# Design review: a minibinder against a transport-associated OB type 2 domain-containing protein

The target was a transport-associated OB type 2 domain-containing protein from unclassified Gemmatimonadota.

Target sequence: MTHEQEEAFDLGDRVAVLNDGRLEQVGAADELYERPASLFVATFVGRANVVRGGGATARALGAHDGEVLVVRPERLRFADAGLPGTVRERRYTGAAAFYQVETERGERLEVLAGPEAARVGDRVYLEPAGVLTFPEERA

Starting binder sequence: MSEEEREEIREEAKKVARAVEEALKKGEEPRVEFTFPPDIVFLYINKDGSVYIFRSDGTLVSR

Folding the sequences together gives this model.
Amino acid sequence: MTHEQEEAFDLGDRVAVLNDGRLEQVGAADELYERPASLFVATFVGRANVVRGGGATARALGAHDGEVLVVRPERLRFADAGLPGTVRERRYTGAAAFYQVETERGERLEVLAGPEAARVGDRVYLEPAGVLTFPEERA
Amino acid sequence: MSEEEREEIREEAKKVARAVEEALKKGEEPRVEFTFPPDIVFLYINKDGSVYIFRSDGTLVSR
Repeated sequence: MTHEQEEAFDLGDRVAVLNDGRLEQVGAADELYERPASLFVATFVGRANVVRGGGATARALGAHDGEVLVVRPERLRFADAGLPGTVRERRYTGAAAFYQVETERGERLEVLAGPEAARVGDRVYLEPAGVLTFPEERA
Repeated sequence: MSEEEREEIREEAKKVARAVEEALKKGEEPRVEFTFPPDIVFLYINKDGSVYIFRSDGTLVSR
């Protein structure tokens, strides 16, 4: 989602998401964010980590083969165990920070957490506090 | 994109917005036929009936 979309998202009363000539979902912005009807909506509305099944990252986050997980940055947390990674970037936003965490396979996951939750270079574990699950896309 | 294409997209978006609002007032699922270029993905519909129109890459097409 771009900066312009984020600004419009904050101002609009309803969002209609279109996909391939179809009205995919209509609702309030928070409804589309919290309960997207499809992977398509989940990936275009708000920030999302998209993890496809069949790999170690997906399995660590609870996905099976043939599934795609969407995990919002605020639904990943630093933990004592779980998916291992390394903090590569930190972007301060005031009361919080966005962290880019690189998995052992080189995937980048975005985590929203307290501004002092981690430092660049830290080895960390991630655990989900909620995931959205979708079947793999249809042609 | 030409200004004619932009106006056509704007008019189509208003049609969709009206159909959505009418369906929701009745407590029904919106059903509307429309024609957009395939990269038009988001319509943000304001209470005053104005619509923000975005491509899949997030660029604003029209208001």

All structures and changes in binding described here were computed predictions, not laboratory measurements.

## Val41→Ile, Tyr44→Arg, Tyr52→Leu, Asp57→Arg

For binding to the target, these changes were predicted to be detrimental. In the starting binder, Val41 had hydrogen-bonded to the backbone of target Leu18, Tyr44 and Tyr52 had both rested against target Ala8, and Asp57 had been peripheral. Removing both rings may have uncovered a nonpolar patch, but the mutant could not be placed reliably on the target.

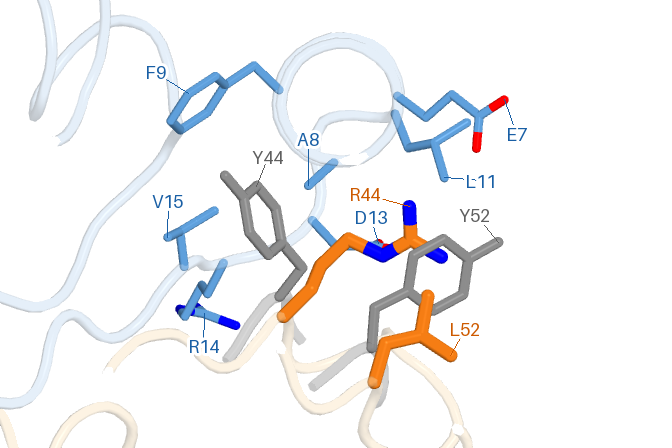
Tyr44→Arg and Tyr52→Leu near target Ala8, Phe9 and Val15, with old side chains gray, new ones orange and target residues blue. The close-ups each come from a single predicted structure, whose polar contacts are dashed; the text goes by what most predictions agree on, which may be fewer bonds.

## Val20→Arg, Leu43→Phe, Tyr44→Phe, Asn46→Thr

There was reason to expect that this set made binding weaker than in the starting design. Binder Val20 had lain against target Val26, and binder Leu43 against target Leu18. A long charged side chain and a rigid ring might fit those aliphatic contacts poorly, though the mutant's position was too uncertain to tell.

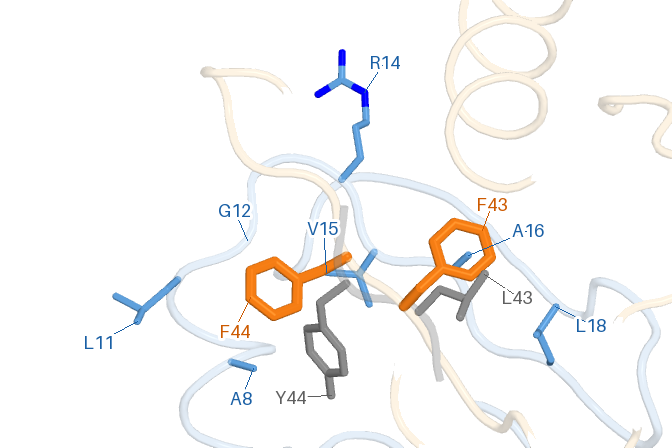
Tyr44→Phe and Leu43→Phe near target Val15, Ala16 and Leu18.

## Phe34→Met, Val41→Leu, Phe42→Val, Lys47→Glu

Were these changes adopted, the prediction was that the target would be held more weakly. Met34 gave up the phenylalanine's packing against target Leu18 and Gly21 through Leu23. Val42 still reached target Phe44 but no longer Gln5 or Val17, and Glu47 put a negative charge beside target Asp13. Lost packing and repulsion could both have contributed.

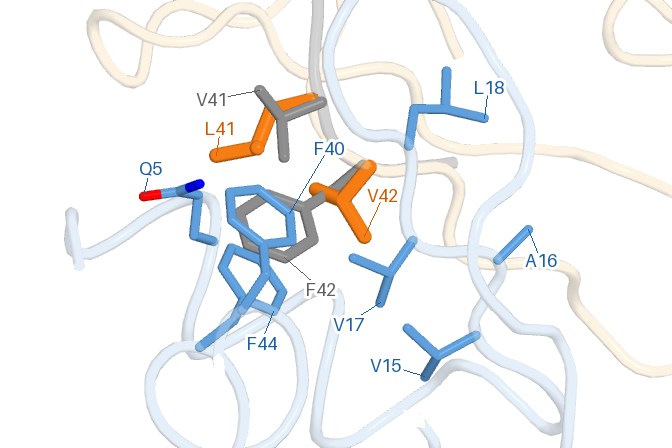
Phe42→Val and Val41→Leu near target Val17, Phe40 and Phe44.

## Phe34→Met, Leu43→Glu, Ile45→Leu

This mutant's modelled affinity, compared with that of the best design so far, was far lower. Binder Leu43 and Ile45 had paired through their backbones with target Ala16, Arg14 and Asp13. No dependable complex emerged, but burying the charge of Glu43 against target Leu18 would plausibly have been costly.

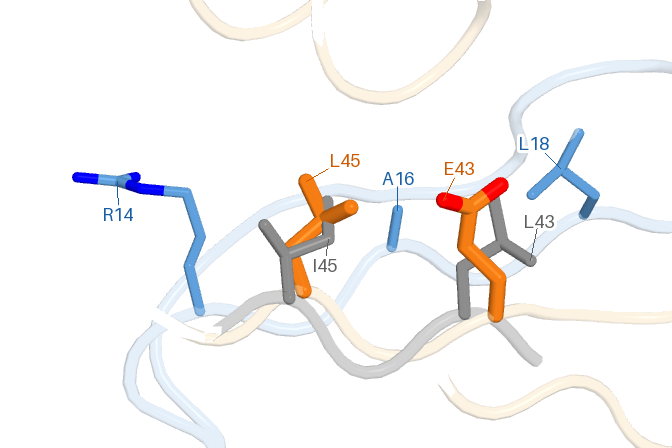
Leu43→Glu and Ile45→Leu near target Arg14, Ala16 and Leu18.

## Phe34→Ile, Asn46→Arg

Applied to this binder, the pair was predicted to be neutral for binding. Ile34 only grazed target Gly21 and Arg22, where the ring had packed. Arg46 turned a glancing contact with target Asp13 into a salt bridge. Gain and loss may have cancelled, and the starting design was retained.

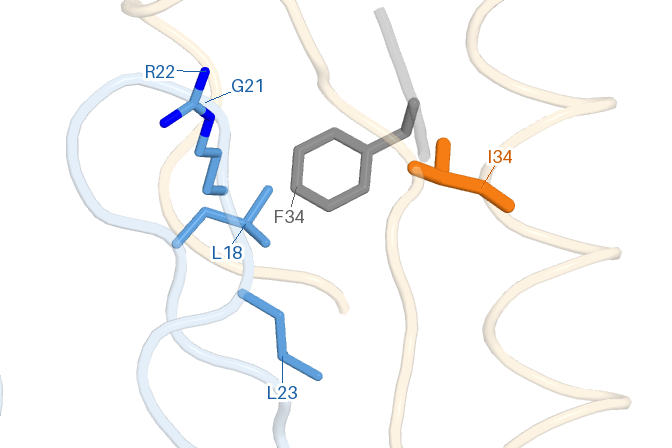
Phe34→Ile near target Leu18, Gly21, Arg22 and Leu23.

## Val20→Leu, Glu21→Phe, Val41→Phe, Phe42→Gln

Introducing these changes gave a steep decline in predicted binding. Phe21 could not reproduce the glutamate's salt bridge to target Arg14, and polar Gln42 replaced a ring that had sat against target Val17 and Phe44. The other two changes added bulk at existing contacts. Without a trustworthy arrangement of the chains, the cause stayed open.

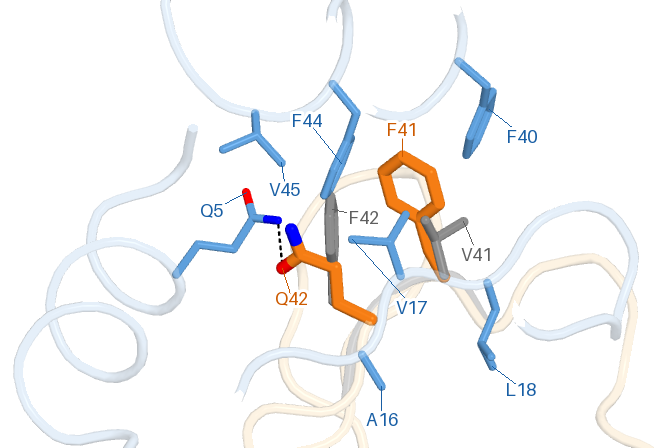
Val41→Phe and Phe42→Gln near target Val17, Phe40 and Phe44.

## Val41→Met, Phe42→Ile, Phe54→Asn

For target binding, this combination was computed to be detrimental. Binder Phe42 and Phe54 had both leaned on the target helix around Gln5. Smaller replacements probably covered it less well, although their contacts could not be established.

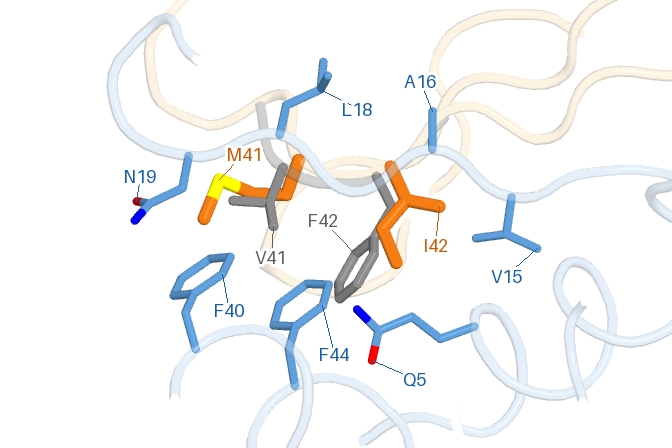
Val41→Met and Phe42→Ile near target Gln5, Leu18 and Phe44.

## Val20→Tyr, Tyr44→Trp, Ile45→Asp, Phe54→Ser

These changes were expected to make binding much weaker. They enlarged the side chains facing target Val26 and Phe9, put a charge into the binder's pairing strand and removed a ring from the target helix. Aspartate favors strands far less than isoleucine does, which may have mattered, but no reliable complex was available to check.

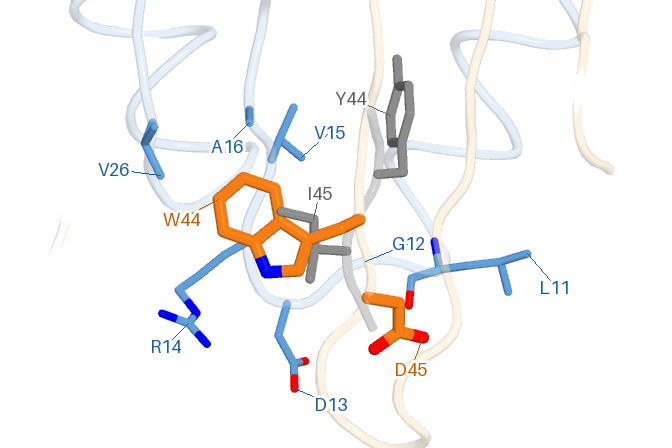
Tyr44→Trp and Ile45→Asp near target Asp13, Arg14 and Val15.

## Phe42→Tyr, Tyr44→Lys

With this pair adopted, the target was predicted to be held about equally tightly. Tyr42 preserved the aromatic contact with target Val17 and Phe44. Lys44 traded packing against target Phe9 and Val15 for a salt bridge to Asp13, while binder Ile45 lost its backbone bond to that aspartate. The exchanges apparently balanced, and neither change was kept.

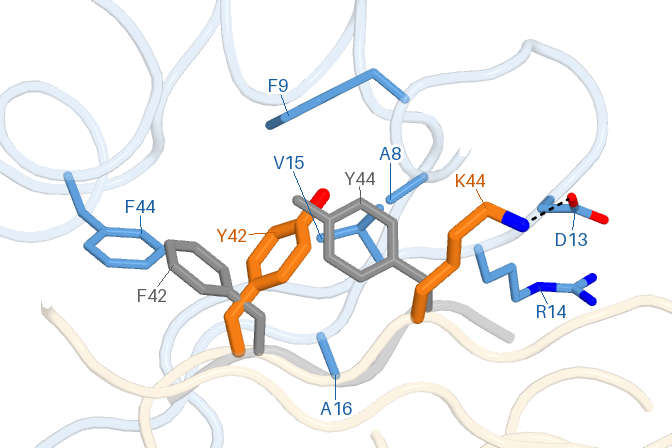
Phe42→Tyr and Tyr44→Lys near target Asp13, Val15 and Phe44.

## Leu24→Ile, Pro30→Arg, Phe42→Trp, Leu43→Glu

This mutant's computed affinity was far lower than that of the best design so far, still the starting sequence. Binder Pro30 and Leu43 had contacted target Leu23 and Leu18, respectively, and both positions now carried charges. Glu43 was again a suspect, as was the bulk of Trp42, but the binder found no convincing placement.

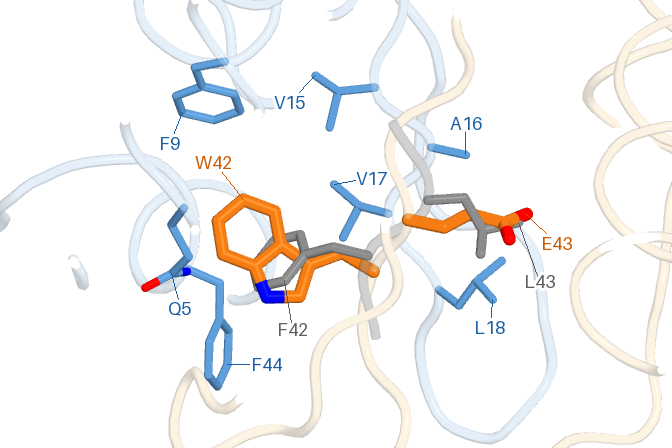
Phe42→Trp and Leu43→Glu near target Val17, Leu18 and Phe44.

## Val32→Asp, Leu43→Ile

Applied to the starting binder, these changes were predicted to benefit binding, and both were carried forward. Val32 had made no lasting contact, whereas Asp32 formed a salt bridge with target Arg22 and a backbone hydrogen bond with target Leu23. Ile43 kept leucine's contacts with target Ala16 and Leu18. The new bonds offered the likelier explanation, even though binder Phe34 lost much of its packing, but neither change was tested alone.

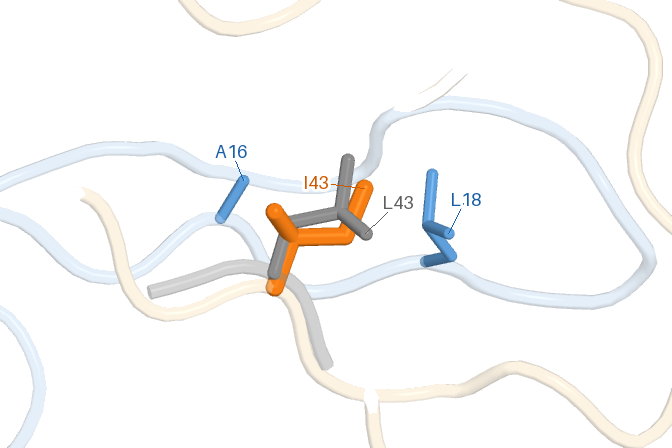
Leu43→Ile near target Ala16 and Leu18.

## Thr35→Val, Val41→Thr, Ile43→Leu, Asn46→Arg

Introducing this set gave a further improvement in predicted binding, making it the best design so far. Arg46 bridged to target Asp10 and Asp13, matching that acidic loop. Thr41, branched like valine and similarly suited to a strand, kept the backbone bond to target Leu18 while shifting from target Phe40 to Phe44. The restored Leu43 packed against target Ala16 as well as Leu18.

Val35 only brushed target Gly21, but neighboring binder Phe36 gained a backbone bond to it. Binder Asp32 lost its salt bridge and backbone bond, so the improvement seemed to come from a redistribution of contacts.

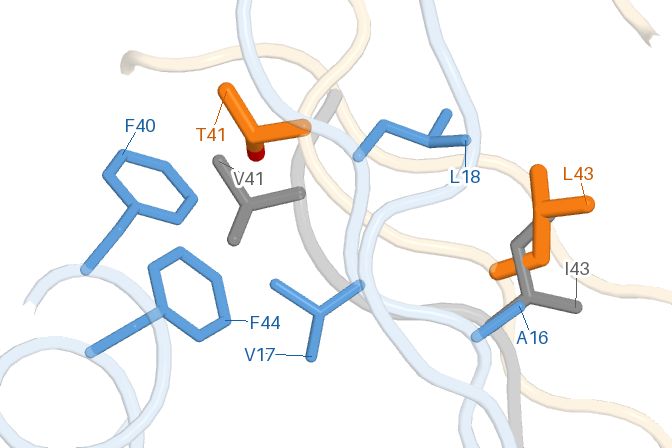
Val41→Thr and Ile43→Leu near target Ala16, Leu18 and Phe44.

## Val20→Ala, Leu24→Lys, Phe42→Leu

For binding to the target, these changes were modelled as neutral, and they were not kept. Ala20 still touched target Val26, and Lys24 still lay against target Arg14. Leu42 maintained contact with target Phe44 and also reached Gln5 and Val15, suggesting that this site did not strictly need a ring.

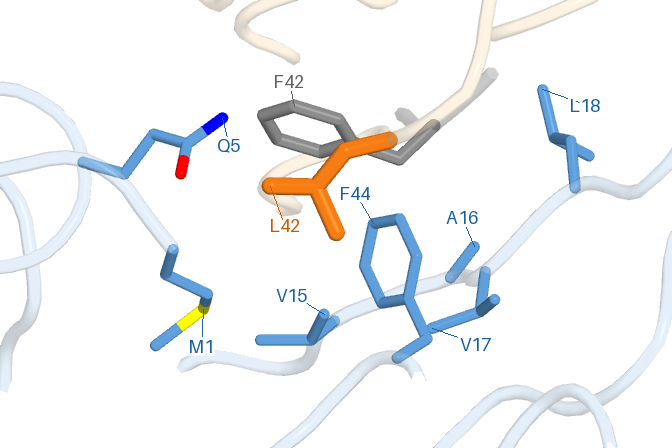
Phe42→Leu near target Gln5, Val15 and Phe44.

## Glu7→Arg, Lys15→Arg, Asp32→Val

There was reason to expect that these changes made binding stronger, and all were carried forward. Asp32 had by now no stable partner, while the restored valine packed against target Leu23. Nearby, binder Val35 settled onto target Gly21 and Arg22. Better nonpolar packing was a plausible cause. Binder positions 7 and 15 made no persistent target contact before or after, so contacts did not explain any part they played.

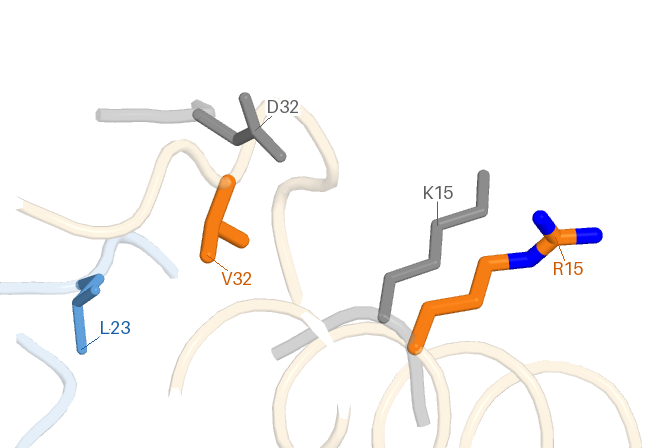
Asp32→Val and Lys15→Arg, shown with target Leu23.

## Val35→Ala, Pro37→Thr, Phe42→Lys, Gly58→Asp

Had these changes been adopted, the predicted hold on the target would have been far weaker. Lys42 exchanged packing against target Met1, Gln5, Val15 and Phe44 for a hydrogen bond to the backbone of the last. Ala35 and binder Phe36 both let go of target Gly21. A new hydrogen bond from Asp58 to target Gln5 apparently could not offset these losses.

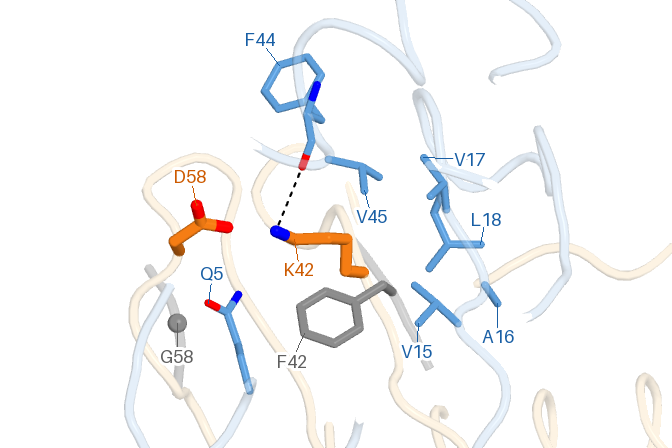
Phe42→Lys and Gly58→Asp near target Gln5, Val15 and Phe44.

## Arg6→Glu, Arg10→Leu

Applied to the best design so far, this pair was predicted to be neutral for binding, and it was dropped. Both positions lay in the binder's first helix, and neither the old nor the new side chains engaged the target steadily.

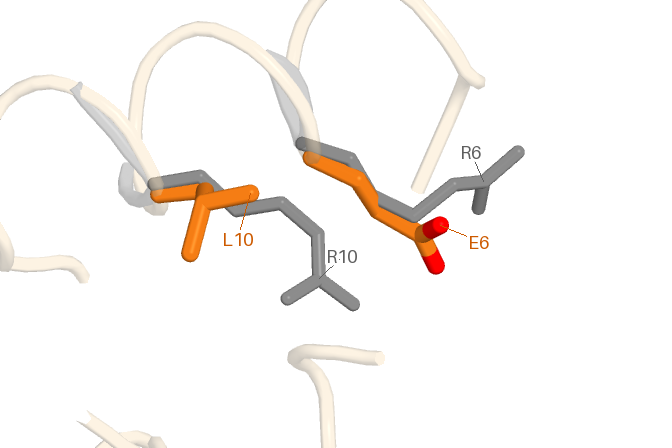
Arg6→Glu and Arg10→Leu, with no target residue near enough to draw.

## The final design and what the target favors

The best design overall differed from the start by Glu7→Arg, Lys15→Arg, Thr35→Val, Val41→Thr and Asn46→Arg. Its predicted binding was far better, and its interface was modelled with confidence.

Final binder sequence: MSEEERREIREEAKRVARAVEEALKKGEEPRVEFVFPPDITFLYIRKDGSVYIFRSDGTLVSR

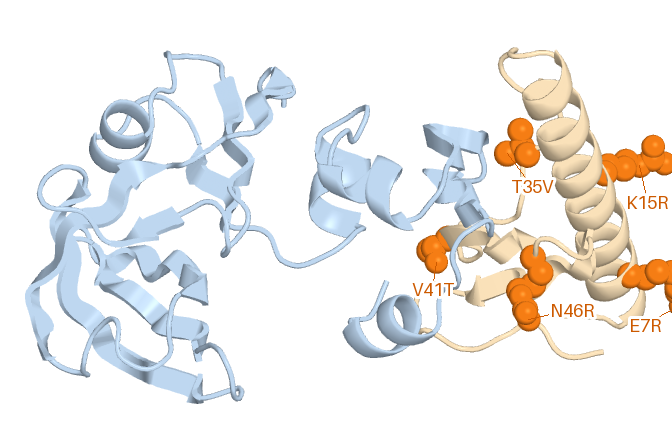
The final complex, with the target pale blue, the binder pale orange and side chains that differ from the start as orange spheres.

The predictions favored a binder strand whose positions 41, 43 and 45 paired with the backbones of target Leu18, Ala16 and Arg14. Small, branched threonine or valine suited position 41, leucine or isoleucine suited 43, and isoleucine suited 45. Position 42 accepted phenylalanine, tyrosine or leucine against target Phe44. Binder Tyr44 and Arg46 supplied hydrogen bonds and positive charge to the acidic loop around target Asp13.

Around that strand, the favored contacts were largely nonpolar. Binder Val32, Val35 and Phe36 covered target Gly21 through Leu23, binder Val20 and Pro30 met target Val26, and binder Leu24 and Phe54 lay against target Arg14 and Gln5, respectively.

Because changes always came in groups, the warnings are inferences. In the binder, the predictions disfavored acidic residues at 43, 45 or 47, larger side chains at 20 or 41, and small polar ones at 54. At 42, they disfavored lysine, glutamine, tryptophan and the β-branched valine and isoleucine.